# Mutations in a helical minibinder against nitrogen regulatory protein P-II

The target is nitrogen regulatory protein P-II from Gammaproteobacteria.

Target sequence: MKLITALLHHVRVTAVIDALNDAGYRNLNLQDVKGTLKPLGDFELTYSSEARLVISEVQLSLPCEDSDVESITRIIREAGRIGNDVCGWVYVSAIEQALPIGGS

Starting design, 75 residues: SELERQIAATKAAMVPLETINFRLDNLLAREGPKMSPGVRDAKSDVRDDAFDRVQGHNATLFILKEALRRERAAQ

This is the structural model for those sequences.
């Protein structure tokens, strides 16, 4: 079992959610985060706490079966794209144990 | 169908707005502290207007996709 974690620019979040829902992937978690999408220089690091040197991003995460990783990452990378520049990241990590809260 | 054409047109209209928003967001994050307050505020207004217009198009897409679903269900 895998956890997919995507760091997205906020302008594409709706498109990514819609594309995942259309493909049947509906167990999504969203979190507002601050990020740089690229390494900051020394000046930018000095001012990052001022919020003017970082970008508001959205972290989207969902658990999936190993067989779904390629499909989900493809959907996110296609729908989350803004032109040709790097505008986010998709990470794939292993889940050693997933336990429901409730459900019995 | 006409709904499919409108959906495609709405998606196409969003692309330049998303590009403007993304580019200005990055520019303001990196160089905003070096800008005069007047220049920074003007660029921030353009960035925020572009996002507002993207959100308007997303609302339009929701309506159009609902209408398309109803049209296909009646066939």
């Amino acid at each position: 079992m895998k956890l997919i974690t995507a760091l997205l620019h906020h302008v594409r979040v709706t498109a990514v959610i819609d594309a995942l829902n259309d493909a049947g992937y509906r167990n999504l978690n969203l979190q507002d985060v601050k990020g740089t999408l690229k390494p900051l220089g020394d000046f930018e690091l000095t001012y990052s706490s001022e919020a003017r040197l970082v970008i508001s991003e959205v972290q989207l995460s969902l658990p999936c079966e190993d067989s779904d990783v390629e499909s989900i990452t493809r959907i996110i990378r296609e729908a989350g794209r803004i032109g040709n520049d790097v505008c986010g990241w998709v990470y794939v990590s292993a889940i050693e144990q997933a336990l429901p809260i409730g459900g019995s | 169908s006409e709904l499919e054409r409108q959906i495609a047109a709405t998606k196409a209209a969003m692309v330049p707005l998303e590009t403007i928003n993304f580019r200005l967001d990055n520019l303001l994050a990196r160089e905003g502290p070096k800008m005069s307050p007047g220049v920074r505020d003007a660029k921030s207004d353009v960035r925020d207007d572009a996002f507002d217009r993207v959100q308007g198009h997303n609302a339009t897409l929701f309506i159009l996709k609902e209408a398309l679903r109803r049209e296909r269900a009646a066939q």

The site centres on target His9, His10, Val11 and Arg12, with Ile82 and Cys87 nearby, and meets two binder helices. All structures here are predictions, and each mutation's effect on binding is computed from them rather than measured. Each variant is built on the best design so far, called the baseline, and its mutations carry forward only if it scores above that design.

## Variant 1: R30A and K34S

On binder helix 1, Arg30 grazes target Glu44 and Leu53, while Lys34 rests on target Phe43. Shortening both leaves the variant about level with the baseline. Ala30 still brushes Leu53 and Ser34 loses steady contact, suggesting that the Phe43 packing contributes little.

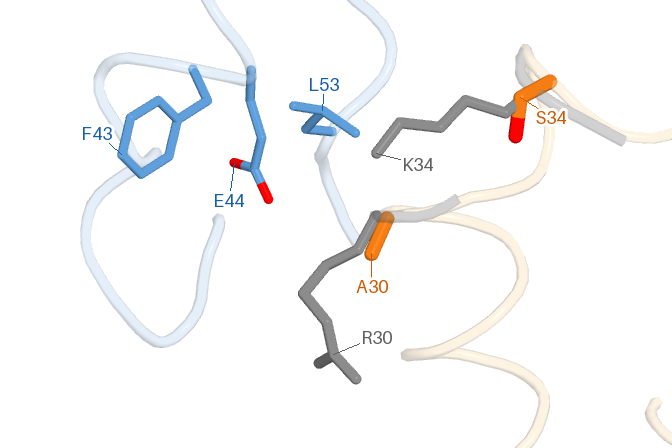
R30A and K34S beside target Phe43, Glu44 and Leu53, with old side chains gray, new ones orange and target residues blue. The close-ups each come from a single predicted structure, whose polar contacts are dashed; only those that persist from model to model count as bonds in the text.

## Variant 2: T19I and R30E

Thr19, on binder helix 1, lightly touches target Ile82, and Arg30 grazes target Glu44 and Leu53. This pair scores above the baseline and is kept. Ile19 packs against target Gly83, and salt bridges join binder Glu30 to target Lys38 and binder Arg23 to target Asp85. Added nonpolar surface and charge pairing may both help.

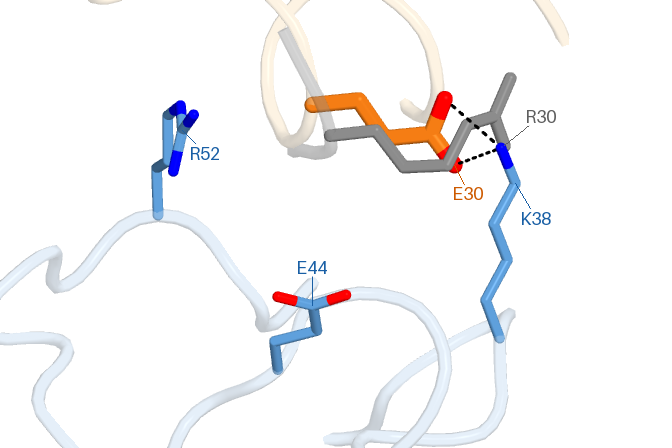
R30E near target Lys38, Glu44 and Arg52.

## Variant 3: E18Y and K65Y

Binder Glu18, on helix 1, lies against target Val11 and Arg12, forming a salt bridge with the latter. Lys65, on helix 2, skims target Asp18. The double tyrosine variant scores far below the baseline and cannot be placed reliably. The loss of either charge could matter.

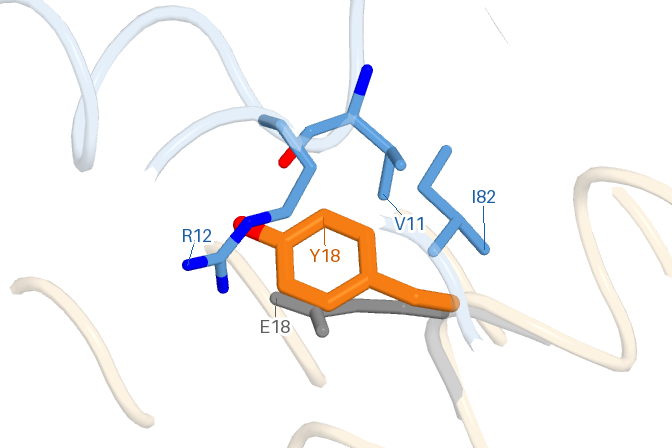
E18Y laid onto the earlier pose, with target Val11, Arg12 and Ile82.

## Variant 4: D25T and A29I

On binder helix 1, Asp25 hydrogen-bonds to target His9 and meets Ile55, while Ala29 grazes target residues Arg52 through Ile55. The result falls far below the baseline. Both new side chains contact Ile55, but the His9 bond disappears, as does binder Arg23's salt bridge. Threonine probably cannot replace the carboxylate, and isoleucine may displace the helix.

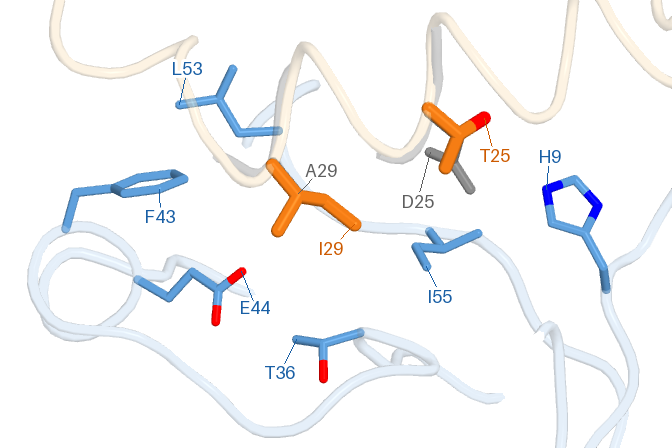
A29I and D25T near target His9, Leu53 and Ile55, with the old binder laid onto the new pose.

## Variant 5: N26V and E30R

Asn26, on binder helix 1, brushes target Leu37 and Ile55, and Glu30 pairs with target Lys38. Scoring above the baseline, this variant replaces it. Val26 and the restored Arg30 both pack against Leu37, so nonpolar contact there plausibly outweighs the lost salt bridge and a new close approach between binder Arg40 and target Arg52.

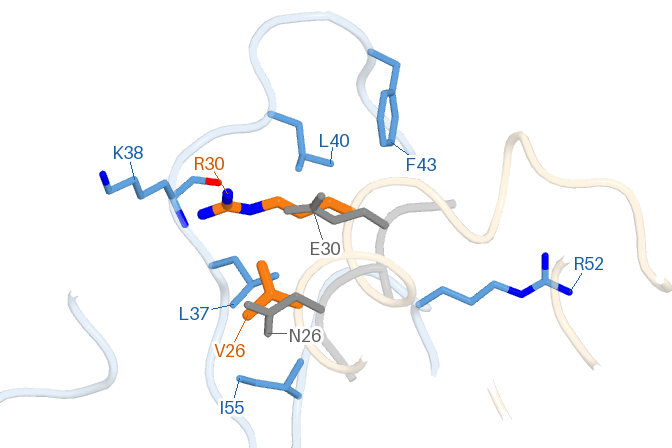
E30R and N26V with target Leu37, Lys38, Arg52 and Ile55.

## Variant 6: A29I, E31D and F51I

Binder Ala29 sits against target Leu37, Glu31 has no stable contact, and Phe51, on helix 2, covers target His10 and Val11. Together the mutations score far below the baseline. Ile51 keeps its partners and Asp31 stays free. Ile29 meets target Leu53, Val54 and Ile55, while binder Val26 and Pro33 lose their packing, possibly because the larger residue shifts helix 1.

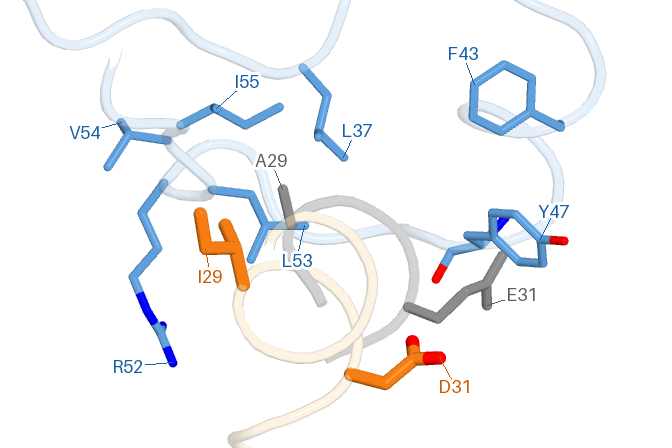
A29I and E31D with target Leu37, Leu53, Val54 and Ile55.

## Variant 7: V26A and F51Y

Binder Val26 contacts target Leu37, and Phe51 contacts target His10 and Val11. The variant scores below the baseline. Tyr51 retains both partners, whereas Ala26 only skims target Leu37 and Ile55, and binder Pro33 leaves target Arg52. Reduced packing along helix 1 is the likelier cause.

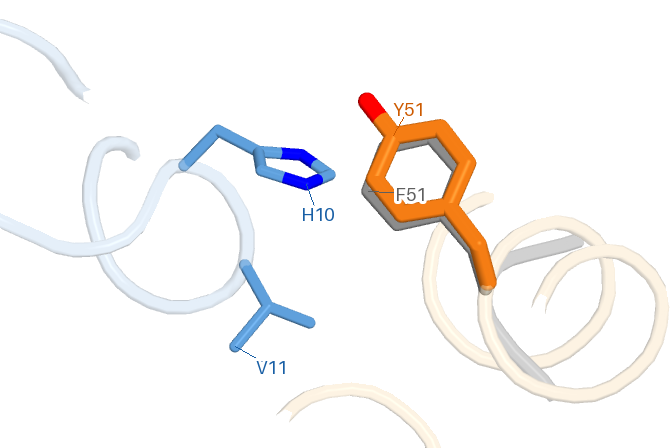
F51Y beside target His10 and Val11.

## Variant 8: R30E and K34S

Binder Arg30 leans on target Leu37, and Lys34 has no lasting partner. The variant scores neither clearly above nor below the baseline. Glu30 also meets Leu37, Ser34 stays free, and binder Pro33 moves from target Arg52 to Ala51. At position 30, the aliphatic stem seems to matter more here than the charge.

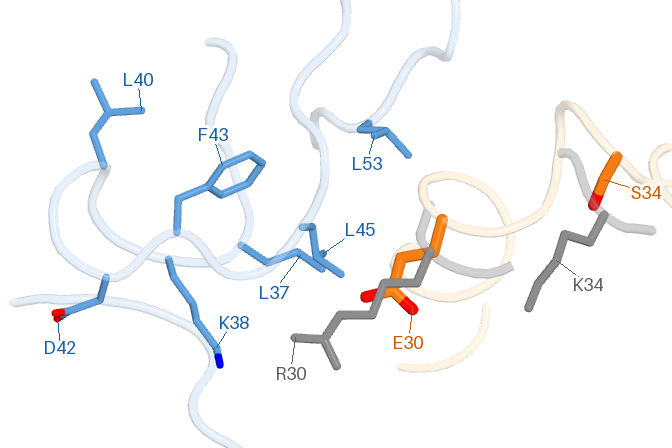
R30E and K34S near target Leu37, Lys38 and Phe43.

## Variant 9: E18Y, F22Y and F51Y

Binder Glu18 contacts target Val11 and Arg12; Phe22, on helix 1, lies against target His9, Ile82 and Cys87; and Phe51 covers target His10 and Val11. The three tyrosines score above the baseline and carry forward. All keep their packing partners, and Tyr18 also reaches Ile82. The salt bridges to target Arg12 and Asp85 go, while binder Lys65 gains one with target Asp22. Broader aromatic packing may explain the gain, and E18Y is evidently tolerated in this combination, unlike in variant 3's.

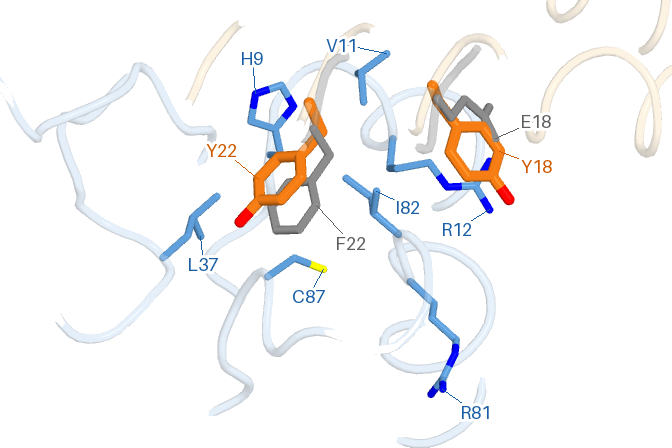
F22Y and E18Y with target His9, Val11, Arg12, Ile82 and Cys87.

## Variant 10: N21L and N58Q

Binder Asn21, on helix 1, rests on target Val11, and Asn58, on helix 2, on target Thr14. Replacing them puts the design far below the baseline. Leu21 still meets Val11, but Gln58 leaves Thr14 and only grazes Val11, and binder Val54 loses its packing. The compact amides may fit this surface better.

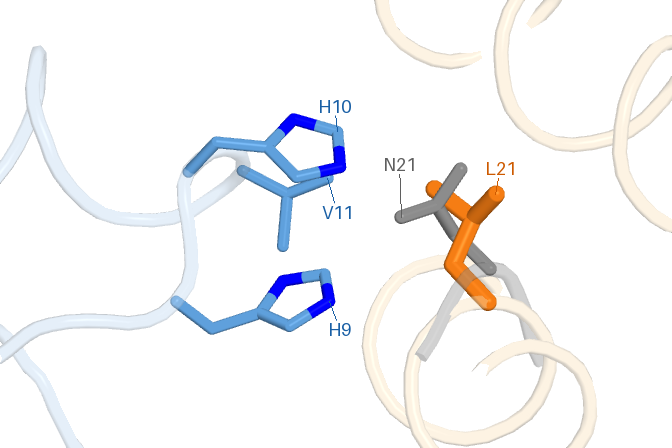
N21L beside target His9, His10 and Val11.

## Variant 11: Y22N and K65H

Binder Tyr22 lies against target His9, Ile82 and Cys87, and Lys65 pairs with target Asp22. This variant scores far below the baseline, with no dependable placement. Asparagine is probably too small and polar to replace the ring, and mostly neutral histidine is a poor salt-bridge partner.

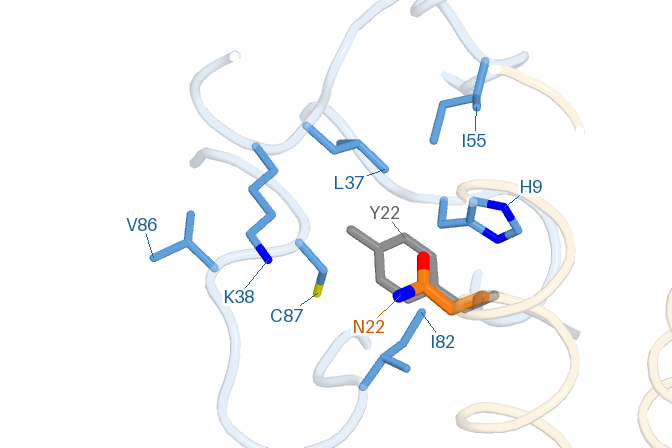
Y22N laid onto the earlier pose, with target His9, Ile82 and Cys87.

## Variant 12: N21I and K65W

Binder Asn21 touches target Val11, and Lys65 bridges to target Asp22. The pair lands far below the baseline. Ile21 keeps Val11, but Trp65 finds no steady partner. Binder Val54 and Asn58 lose their packing while Ile19 and Arg23 gain contacts, suggesting a shift at the expense of helix 2.

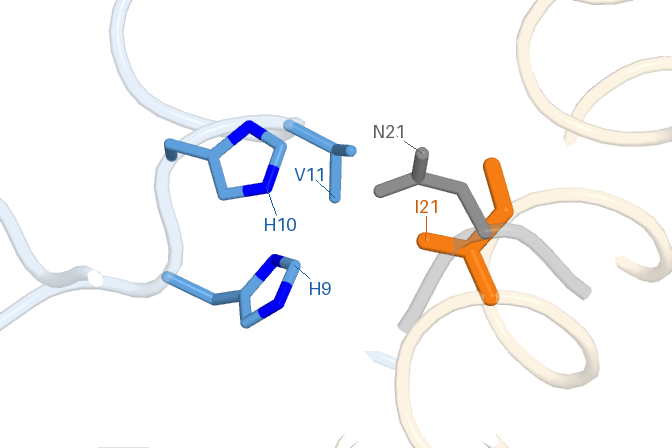
N21I beside target His9, His10 and Val11.

## Variant 13: I19W, D45N and R47M

Binder Ile19 now only brushes target Ile82 and Gly83, and Asp45 and Arg47, on helix 2, make no regular contact. The combination scores above the baseline and is adopted. Trp19 grazes Ile82, Met47 grazes target Arg52 and Asn45 stays free, which hardly explains the gain. Binder Asp25 adds a hydrogen bond to the backbone of target Ser56, while Tyr18 loses Ile82 and Lys65 its salt bridge. Removing a positive charge near Arg52 may help.

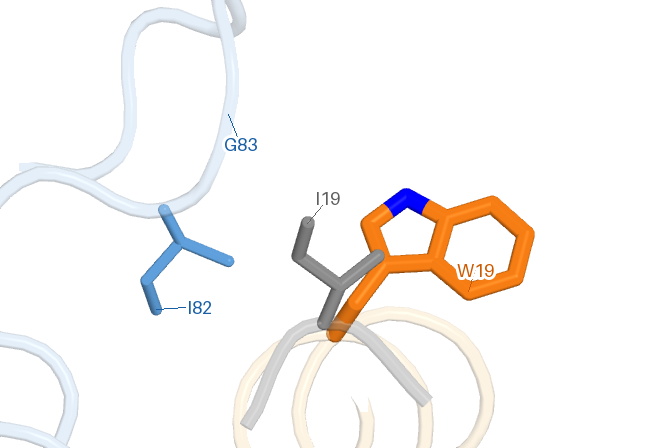
I19W near target Ile82 and Gly83.

## Variant 14: Y18E, R53Q and V54I

Binder Tyr18 covers target Val11 and Arg12. On helix 2, Arg53 has no steady contact and Val54 meets target Val11. The variant scores far below the baseline. Glu18 regains the Arg12 salt bridge, Ile54 keeps Val11 and Gln53 stays free, so the contacts leave the drop unexplained.

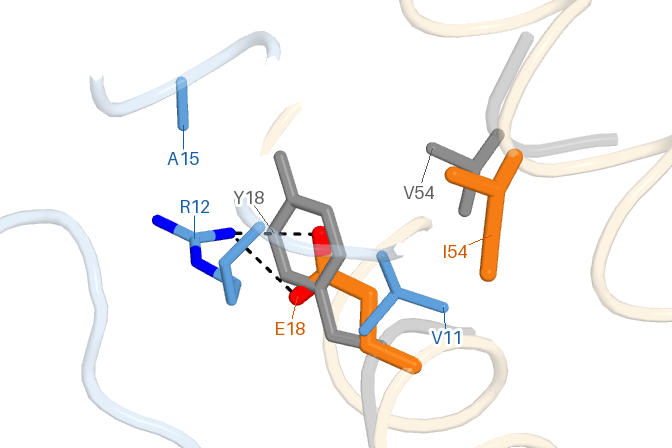
Y18E and V54I with target Val11, Arg12 and Ala15.

## Variant 15: V15M, Y18D and K34R

On binder helix 1, Val15 lacks a stable partner, Tyr18 covers target Val11 and Arg12, and Lys34 skims target Tyr47. These mutations score far below the baseline. Binder Asp18 bridges to Arg12, Met15 brushes target Arg12 and Arg81, and Arg34 meets target Phe43. These gains apparently cannot offset losing the ring, Asp25's backbone bond and Ala29's packing against target Leu37 and Leu53.

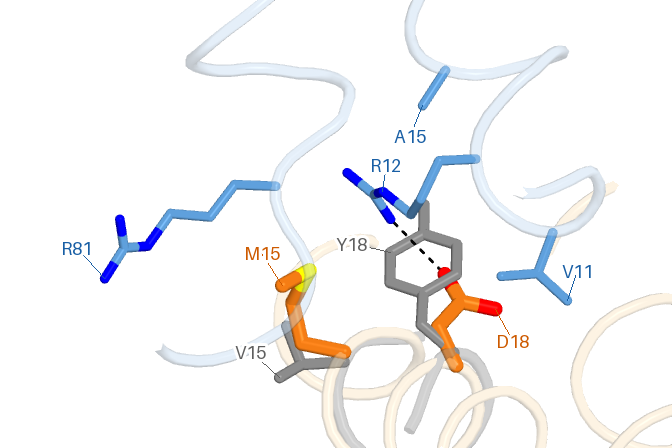
Y18D and V15M with target Val11, Arg12, Ala15 and Arg81.

## Variant 16: N21R, A29I and M47E

Binder Asn21 contacts target Val11, Ala29 nestles against target Leu37, Leu53 and Val54, and Met47 grazes target Arg52. The design drops far below the baseline, and its position becomes uncertain. Crowding at binder positions 21 and 29 is a plausible cause.

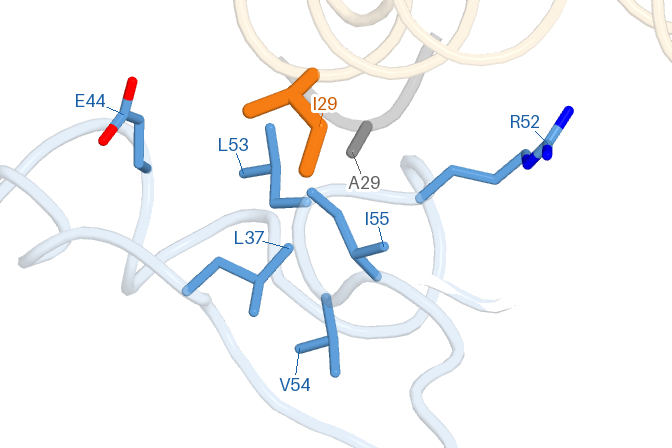
A29I among target Leu37, Leu53, Val54 and Ile55.

## Variant 17: Y18W, D25F and A29W

Binder Asp25 hydrogen-bonds to target His9 and the Ser56 backbone, pairs with Arg52 and touches Ile55. Binder Tyr18 covers target Val11 and Arg12, and Ala29 meets target Leu37, Leu53 and Val54. With three aromatic replacements, the variant scores far below the baseline. No reliable pose emerges, perhaps because phenylalanine cannot make aspartate's polar bonds and the tryptophans need more room.

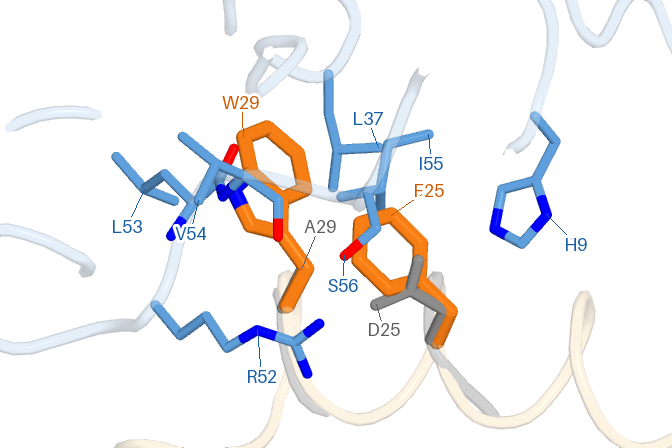
D25F and A29W laid onto the earlier pose, with target His9, Leu37, Arg52 and Ser56.

## Variant 18: Y18H, D25T and R30K

Binder Tyr18 lies on target Val11 and Arg12, Asp25 links target His9, Arg52 and Ser56, and Arg30 rests on target Leu37. This set scores far below the baseline and has no trustworthy placement. As in variant 4, losing the carboxylate is a likely contributor.

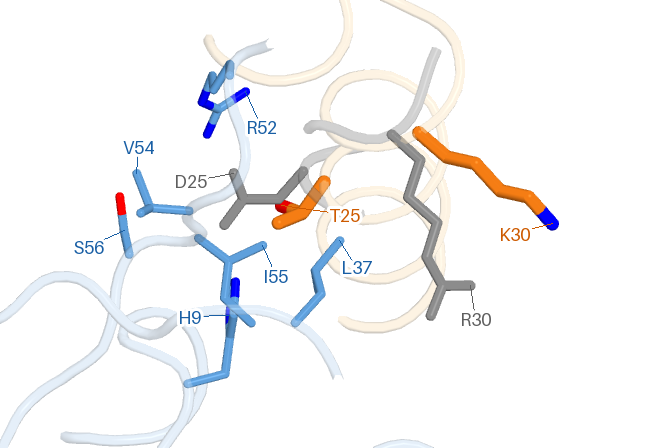
D25T and R30K laid onto the earlier pose, with target His9, Leu37, Arg52 and Ser56.

## Variant 19: D25Y and R30Y

Binder Asp25 holds the same polar network, and Arg30 contacts target Leu37. Tyrosines at both positions score far below the baseline, leaving the pose unresolved. A bulky, neutral ring at 25 probably disrupts the network, although no variant changes Asp25 alone.

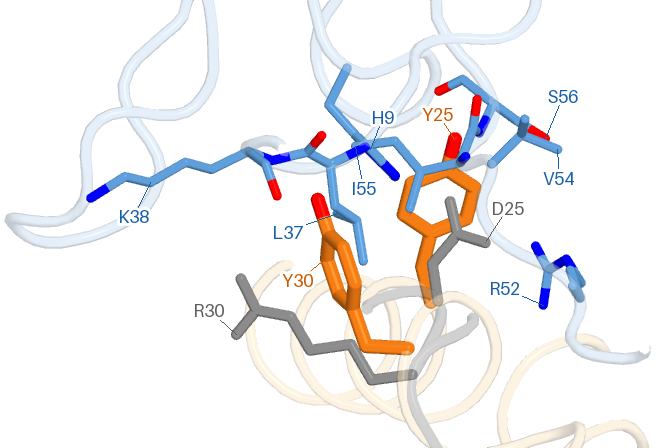
D25Y and R30Y laid onto the earlier pose, with target His9, Leu37, Arg52 and Ser56.

## Resulting design and target preferences

Variant 13 is the best overall, scoring far above the starting design with a confidently predicted interface. Its net mutations are E18Y, T19W, F22Y, N26V, D45N, R47M and F51Y.

Final sequence: SELERQIAATKAAMVPLYWINYRLDVLLAREGPKMSPGVRDAKSNVMDDAYDRVQGHNATLFILKEALRRERAAQ

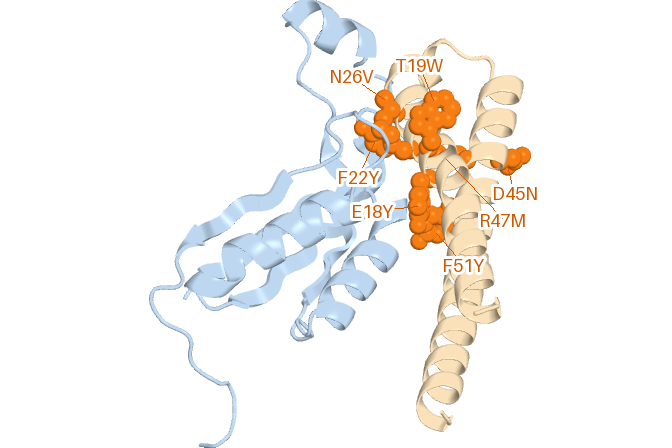
The whole final complex, with the target pale blue, the binder pale orange and side chains that differ from the start as orange spheres.

Because mutations come in groups, preferences at single positions are inferences. On binder helix 1, the predictions favor tyrosine at 18 over target Val11 and Arg12, an aromatic ring at 22 against target His9, Ile82 and Cys87, and aspartate at 25 to link target His9, Arg52 and Ser56. Around target Leu37, they favor valine at 26 and a small alanine at 29, while position 30 accepts arginine or glutamate. Binder Asn21, Val54 and an aromatic residue at 51 gather around target Val11, and Asn58 meets target Thr14.

The predictions disfavor combinations that replace binder Asp25, enlarge Ala29 or Asn21, trim Val26, remove the ring at 22 or trade Tyr18 for an acid. Every variant that replaces Lys65 also scores far below its baseline, although that residue's salt bridges come and go. Overall, they favor close packing around the Asp25 network over extra salt bridges elsewhere.